Side-chain replacements in a minibinder against bacterial SUI1

The surface this binder covers is a patch of helix and neighbouring loops on a putative bacterial translation initiation factor, SUI1. It mixes lysines, hydrophobic side chains and exposed backbone. All the structures and binding effects here are computed predictions, and none is measured.

Target sequence: MSDDSLVYSTGSGRINQQKEKSITPSDGYARVRRETKGRKGKGVIVISGLGLDNKALKELAKKLKKTCGSGGSVVDETIEVQGDKRDVIQQVLEKAGFKVKFTGG

Starting binder, a helical design of 92 residues: QEEDEHEDLELFMVIFRSQINELREALRSGRARRLDRRELRNYENERRRYKRRFREFREEFKEEEREKYDKEFDAFIREFRRLLRMAERQNQ

Predicted structure:
């Protein structure tokens, strides 16, 4: 019953920060793996280790979805892209300034 | 196509700026005090890679476009170097 729920008064309220996570600095590698959920389909490509804030993650995800012609989303500082277009994803990431590691093999 | 190349360069710049901001936030929060020499070397290698990649983009643009992008990129590189020097001093 104290004032610890008093975040309603600030002009910059979205910075409540209880939900905002610190972003780990990147080592320059984007880590790319394929994740399959049994027999549901082709699975997804998961891209991690990016070291990007949410805005940059969304912009990169937008480019990846457009270039792959498939769905995808930002999930917990990673990007998931439906399908199996590893080569296209690698090219986008390398142009964006990353080195690419394939993990999960 | 030239429009795709502009999009690619703009995404590159967004990503580089994001990584600069993340390093800046790490130093502000005190996490950079835990960067060891290997981590600092990795960041220096990243800086060189960004510079090399930008030069490749640069060759694909007309001279007048190059001047604009050169100015923006040089500002990013200077800030990245400044942050790395701050991190090195904190380790001394």
């Amino acid at each position: 019953m104290s004032d610890d729920s008093l975040v309603y008064s600030t002009g910059s309220g979205r910075i409540n920060q209880q939900k905002e996570k610190s972003i780990t600095p990147s080592d320059g590698y984007a880590r790319v793996r394929r994740e399959t959920k049994g027999r549901k389909g082709k699975g997804v490509i998961v891209i991690s280790g990016l070291g990007l804030d949410n805005k940059a993650l969304k912009e990169l995800a937008k480019k990846l979805k457009k270039t792959c012609g498939s769905g995808g989303s930002v999930v917990d500082e990673t990007i998931e892209v439906q399908g199996d277009k590893r080569d296209v994803i690698q090219q986008v990431l390398e142009k964006a300034g990353f080195k690419v590691k394939f993990t999960g093999g | 196509q030239e429009e795709d190349e502009h999009e690619d360069l703009e995404l590159f710049m967004v990503i580089f700026r994001s990584q600069i901001n993340e390093l800046r936030e790490a130093l502000r929060s005190g996490r950079a005090r835990r960067l060891d020499r290997r981590e600092l070397r990795n960041y220096e290698n990243e800086r060189r890679r960004y510079k090399r990649r930008f030069r490749e983009f640069r060759e694909e643009f007309k001279e007048e476009e190059r001047e604009k992008y050169d100015k923006e990129f040089d500002a990013f590189i200077r800030e990245f170097r400044r942050l790395l020097r701050m991190a090195e001093r904190q380790n001394q």

The binder's first helix lies across target Leu52, Leu60 and Phe98, with one end near Lys63 and the other near Ile23. Its second helix meets target Gly28 and the stretch from Glu94 to Lys99. Each mutant makes one replacement in the incumbent, the best binder so far, and is compared with it.

If Ile15Val is applied in the first helix, predicted binding stays about flat. Isoleucine rests against target Leu52, Leu60 and Phe98, and the shorter valine reaches only Leu52 and Phe98. Elsewhere, binder Leu11 picks up target Ala96 and binder Glu46 pairs with target Lys99. The hydrophobic patch seems to tolerate a smaller branched side chain, but the incumbent keeps isoleucine.

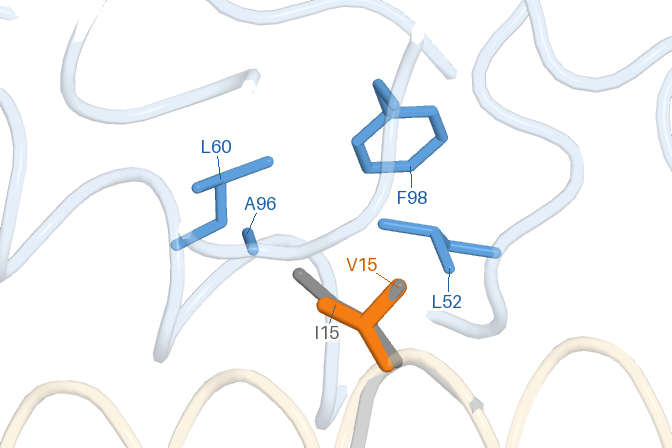
Ile15Val beside target Leu52, Leu60, Ala96 and Phe98, with the old side chain gray, the new one orange and the target's residues blue. Each close-up shows one of several predicted models, with close polar atoms joined by dashes; a bond that most other predictions lack is treated as absent in the text.

Carrying Glu7Ile, the binder is expected to attach far less firmly. The glutamate, near the start of the first helix, forms salt bridges with target Lys63 and Lys66. Isoleucine has no charge to offer them and finds no lasting contact, which suggests that this pairing anchors the end of the helix.

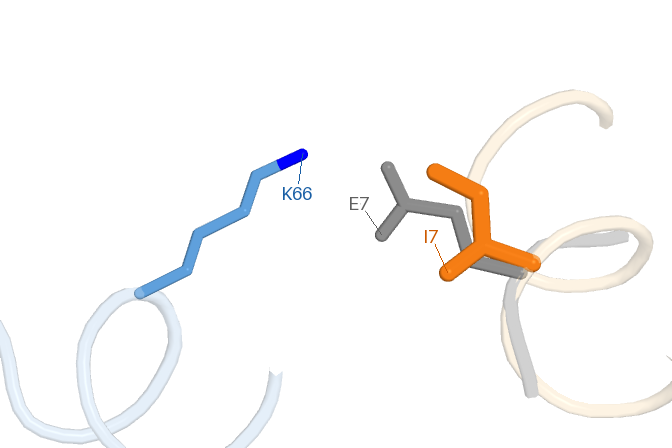
Glu7Ile near target Lys66, with the old binder laid onto the new pose.

After Asp8Lys, the modelled hold on the target is far looser than the incumbent's. The aspartate pairs with target Lys63 and Lys95 and also lies against Lys95. The mutant has no reliable placement on the target, probably because a positive side chain is repelled where the acid was attracted.

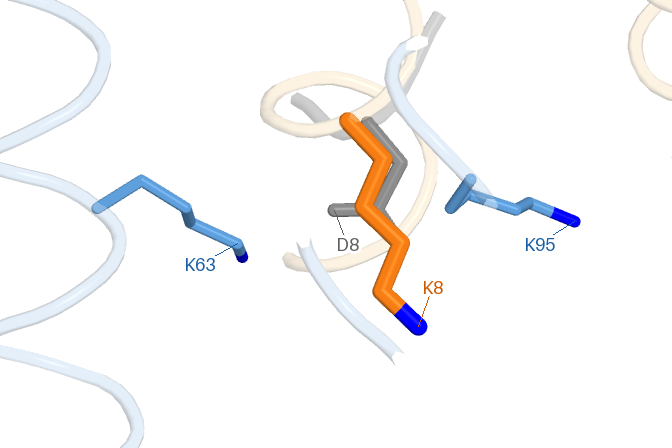
Asp8Lys with target Lys63 and Lys95.

Swap in Glu7Ser and the prediction is a much weaker binder. Serine makes no stable contact in place of the bridges to target Lys63 and Lys66, and the binder shifts position. A small polar group thus fails as a hydrophobic one does, pointing to the glutamate's charge and reach as what matters.

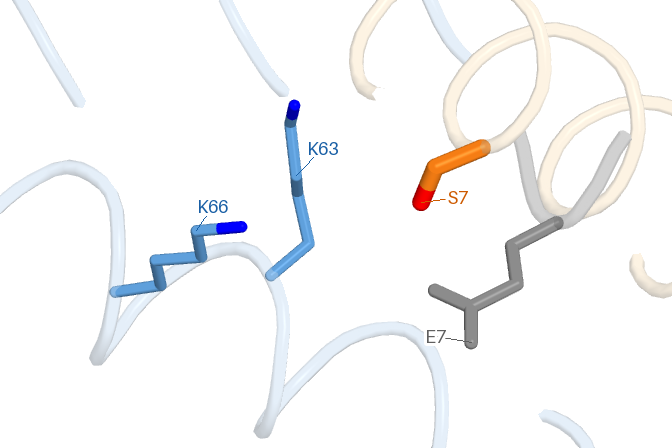
Glu7Ser with target Lys63 and Lys66.

With Leu11Trp, computed binding drops sharply. Leucine, a helical turn along from those acids, nestles against target Glu59, Leu60 and Lys63. With tryptophan the binding arrangement becomes uncertain, so the new contacts cannot be trusted, but the large ring is plausibly too bulky for the space.

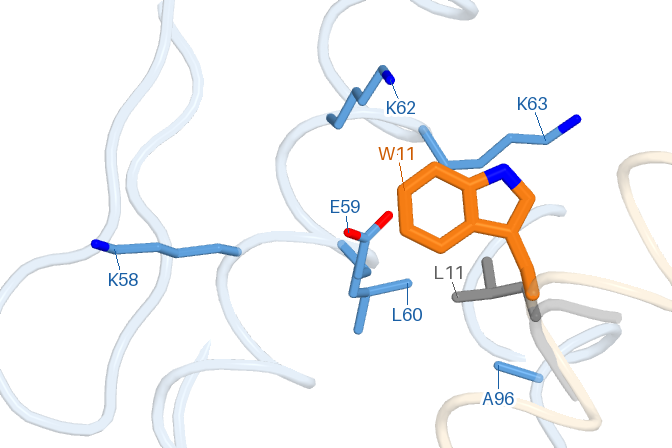
Leu11Trp among target Glu59, Leu60, Lys63 and Ala96.

The Leu11Asp mutant is predicted to attach far less firmly, and it too has no dependable pose. Aspartate would remove the nonpolar contact with target Leu60 and bring a negative charge close to target Glu59. Taken with the tryptophan, this suggests a site that needs both moderate size and hydrophobic character.

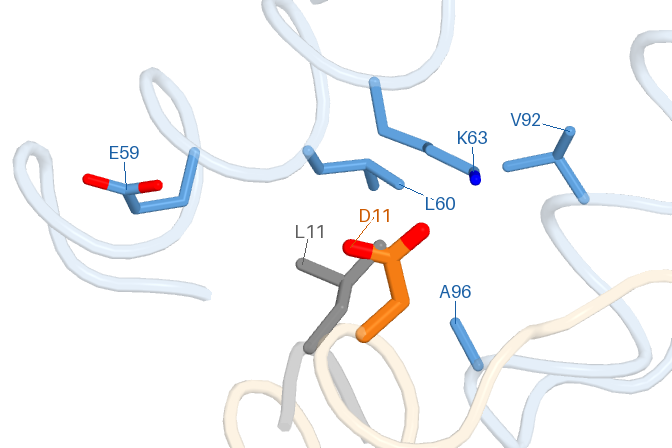
Leu11Asp laid onto the earlier design's pose, with target Glu59, Leu60, Lys63 and Ala96.

After Glu22Val, the binder is predicted to hold on more tightly than the incumbent does. The glutamate, farther along the first helix, touches target Ile23 but sits near the like charge of target Asp53. Valine removes that pairing and fits against target Ile23, Pro25, Gly51 and Leu52. Binder Gln19 also gains target Phe98, while binder Leu23 and Ala26 settle onto target Pro25. Less repulsion and better nonpolar packing probably both contribute, and this mutant becomes the incumbent.

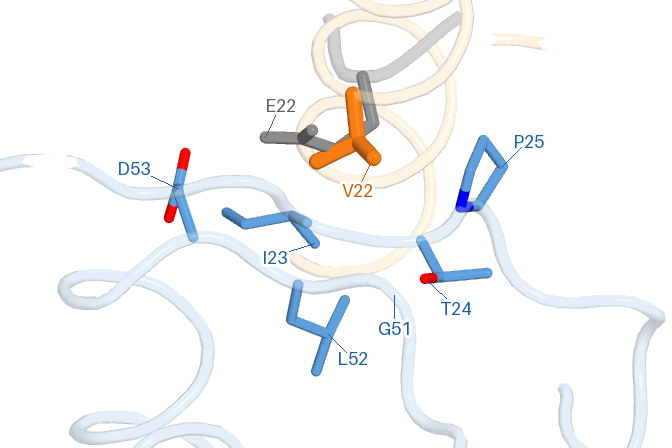
Glu22Val with target Ile23, Pro25, Gly51, Leu52 and Asp53.

Swap in Glu46Asp, on the second helix, and the modelled binding is much like the incumbent's. Glutamate now lies on target Gly28 and forms a salt bridge with Lys99, whereas the shorter aspartate only grazes target Asp27 and Gly28. Some neighbouring contacts also slip, yet little changes overall, so the bridge appears dispensable. Glutamate stays.

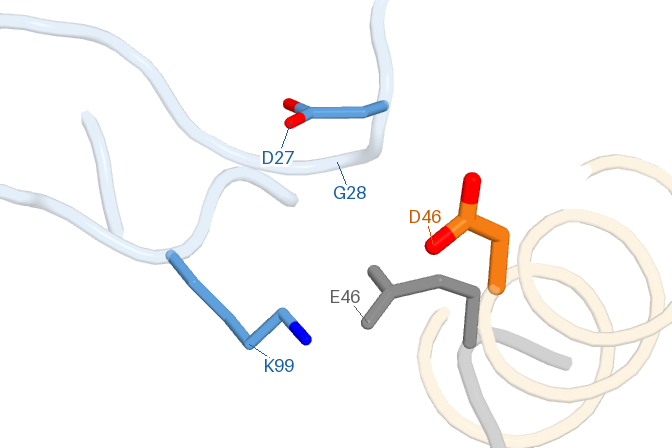
Glu46Asp with target Asp27, Gly28 and Lys99.

If Gln19Glu is applied in the first helix, predicted binding goes down. Both side chains rest on target Phe98, but the mutant loses contacts from binder Phe12 to target Gly97, binder Asn42 to the backbone of target Asp27, and binder Glu46 to target Lys99. The shapes are nearly identical, so the likely cost is placing a charge beside an aromatic ring or giving up the amide's hydrogen-bond donor.

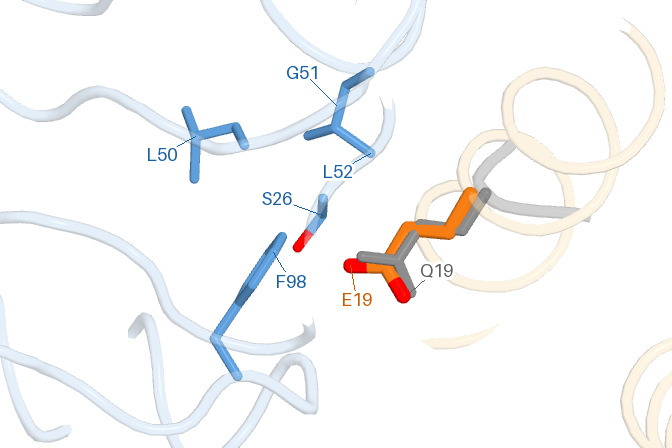
Gln19Glu with target Leu50, Gly51, Leu52 and Phe98.

Carrying Ile15His, the binder attaches far less firmly in the model. In this incumbent, isoleucine touches target Leu52, Leu60, Ala96 and Phe98. Histidine keeps Leu52 and Phe98, adds Gly97 and hydrogen-bonds to the Ala96 backbone, but misses Leu60. Binder Ser18, Gln19 and Val22 lose their contacts with target Asp53, Phe98 and Gly51, respectively. Since valine also misses Leu60 without penalty, the likelier problem is a polar ring that disturbs the seating of the helix.

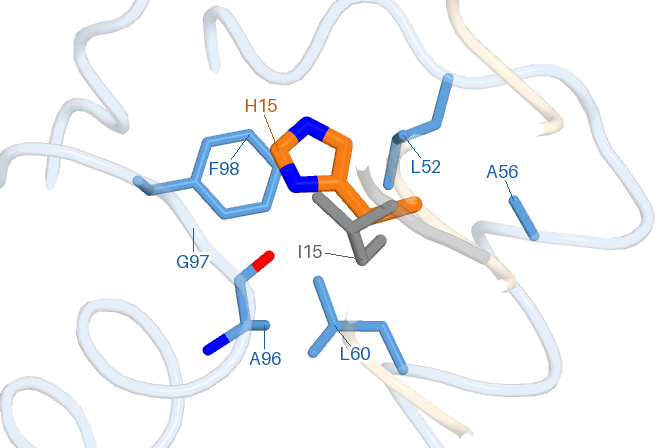
Ile15His with target Leu52, Leu60, Ala96, Gly97 and Phe98.

After Arg49Tyr, the expected hold is looser than the incumbent's. This second-helix arginine hydrogen-bonds to the backbone of target Gly97 and lies along Lys99, despite their like charges. Tyrosine merely rests on Gly97, and the bridge from binder Glu46 to target Lys99 also goes. The arginine's backbone bond and packing apparently outweigh any repulsion.

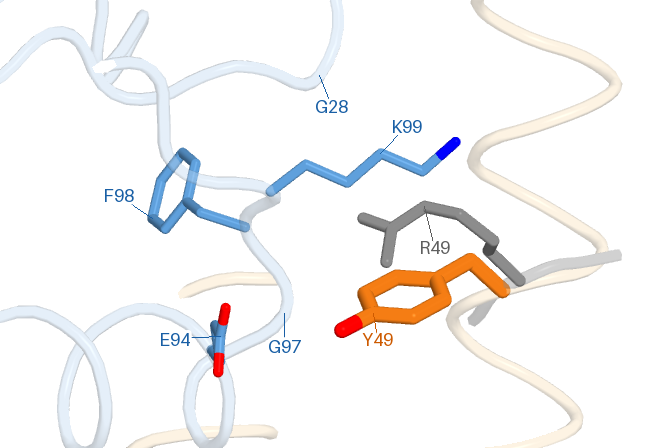
Arg49Tyr with target Gly97, Phe98 and Lys99.

Swap in Phe12Glu and the result is a weaker binder by prediction. The first-helix ring covers target Ala96 and Gly97, while glutamate instead leans on target Lys95 without a salt bridge. New contacts form at target Pro25 and Asp27, but binder Asp8, Ile15 and Gln19 lose their packing on target Lys95, Leu60 and Phe98, respectively. A nearby lysine seems insufficient reason to trade nonpolar cover for an acid.

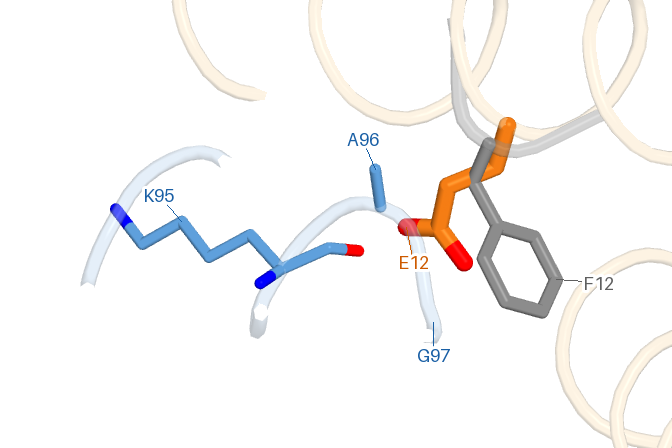
Phe12Glu with target Lys95, Ala96 and Gly97.

If Phe76Tyr is applied, computed binding goes up. The position is in the third helix, and neither ring has a lasting contact with the target. In the mutant, binder Glu7 regains a salt bridge with target Lys63 and binder Leu11 touches target Ala96. The added hydroxyl may alter how the helices sit together, though the contacts do not establish a cause. This becomes the incumbent, carrying Glu22Val/Phe76Tyr.

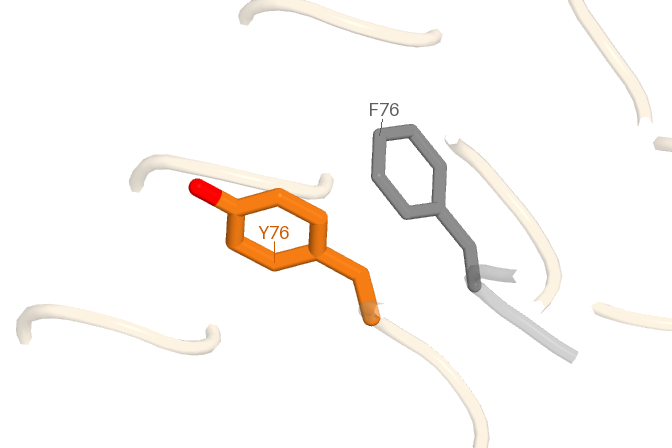
Phe76Tyr, with no target residue close enough to be drawn.

Carrying Glu46Val, the binder is predicted to attach about as firmly. Valine gives up the glutamate's packing on target Gly28 and its bridge to Lys99, and only brushes Asp27 and Gly28. Binder Arg49 gains a hydrogen bond to the target Gly28 backbone, while a few first-helix contacts shift or drop away. An acid seems optional here, and the incumbent is unchanged.

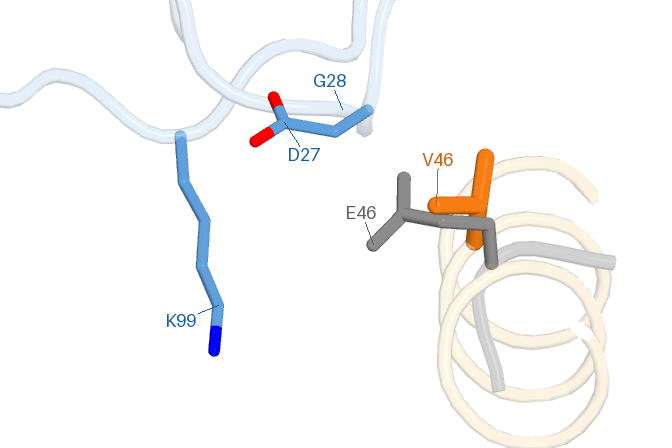
Glu46Val with target Asp27, Gly28 and Lys99.

After Lys71Arg, the modelled hold is looser than the incumbent's. This third-helix replacement keeps the positive charge, and neither side chain engages the target steadily. Binder Leu11, Val22 and Asn42 lose contacts with target Ala96, Gly51 and Asp27, respectively, but why the replacement should disturb them is unclear.

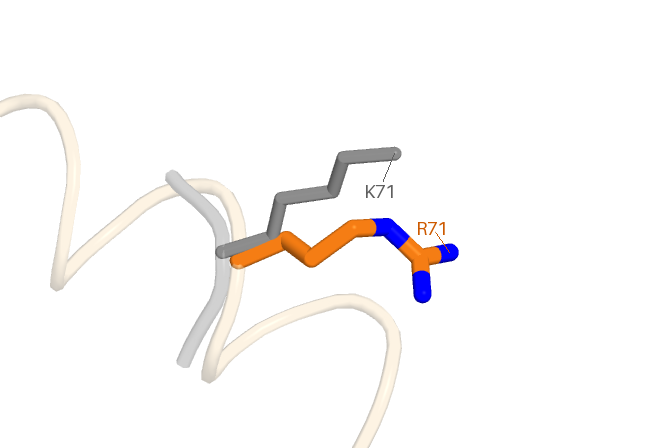
Lys71Arg, with no target residue near enough to be drawn.

Swap in Ala26Tyr and predicted binding remains level with the incumbent's. Alanine and tyrosine both rest on target Pro25, late in the first helix, so the larger ring finds room but no new partner. Contacts from binder Glu7 to target Lys63 and binder Leu11 to target Ala96 disappear at little cost, a reason not to credit them alone for the Phe76Tyr gain. Alanine stays.

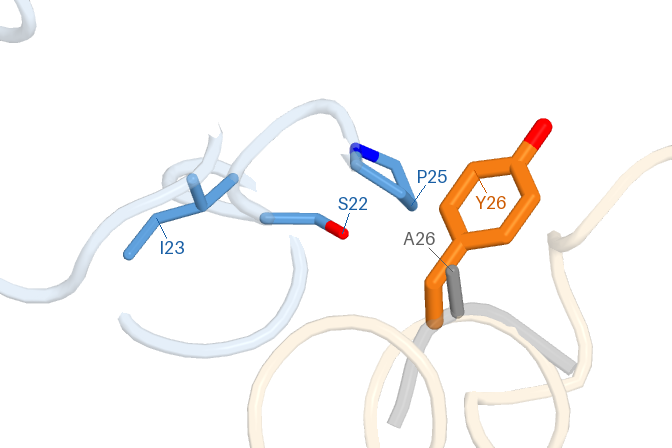
Ala26Tyr with target Ser22, Ile23 and Pro25.

With Glu46Arg, binding is expected to go down. Arginine lies on target Ser26 and Gly28 and hydrogen-bonds to the Ser26 backbone, but the bridge to Lys99 is gone. Binder Glu7, Leu11 and Phe12 also lose contacts. Aspartate and valine forfeit the same bridge harmlessly, so the penalty more likely comes from a long, positive side chain near target Lys99 and binder Arg49.

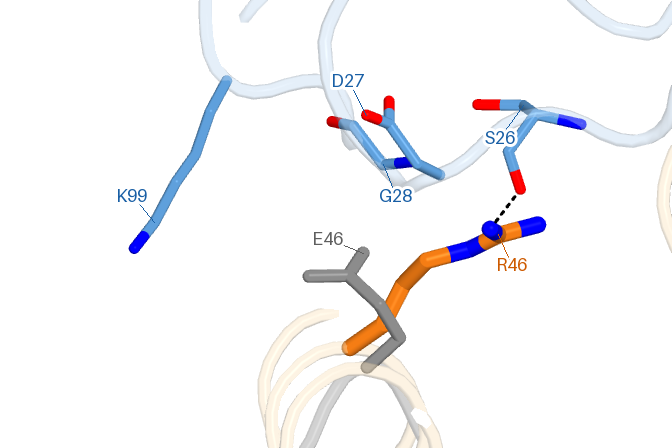
Glu46Arg with target Ser26, Asp27, Gly28 and Lys99.

The best design overall carries Glu22Val/Phe76Tyr. It is predicted to bind far better than the starting design, with a confidently modelled interface.

Final binder sequence: QEEDEHEDLELFMVIFRSQINVLREALRSGRARRLDRRELRNYENERRRYKRRFREFREEFKEEEREKYDKEFDAYIREFRRLLRMAERQNQ

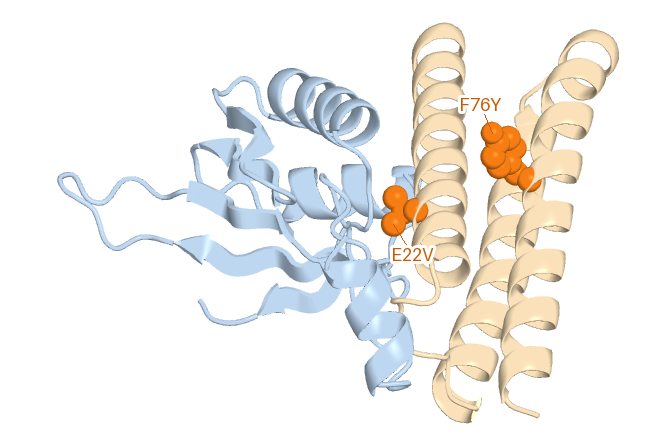
The whole final complex, with the target pale blue, the binder pale orange and the side chains that differ from the start as orange spheres.

The predictions favor a first helix that combines acidic anchors with a closely fitted nonpolar face. Binder Glu7 and Asp8 meet target Lys63, Lys66 and Lys95, and removing or reversing their charges is very costly. Position 11 suits leucine, with neither a bulky ring nor an acid tolerated. Position 15 needs a branched hydrophobe, isoleucine or valine, against target Leu52 and Phe98, and histidine is best avoided. Positions 12, 19 and 22 favor phenylalanine, glutamine and valine over glutamate, so extra acid helps only in the right places.

Beyond that helix, the predictions favor Arg49 against the target Gly97 backbone, and Tyr76 and Lys71 away from the interface, although those third-helix preferences remain unexplained. The edges allow more freedom: position 26 accepts alanine or tyrosine, and position 46 accepts glutamate, aspartate or valine, with arginine the side chain to avoid.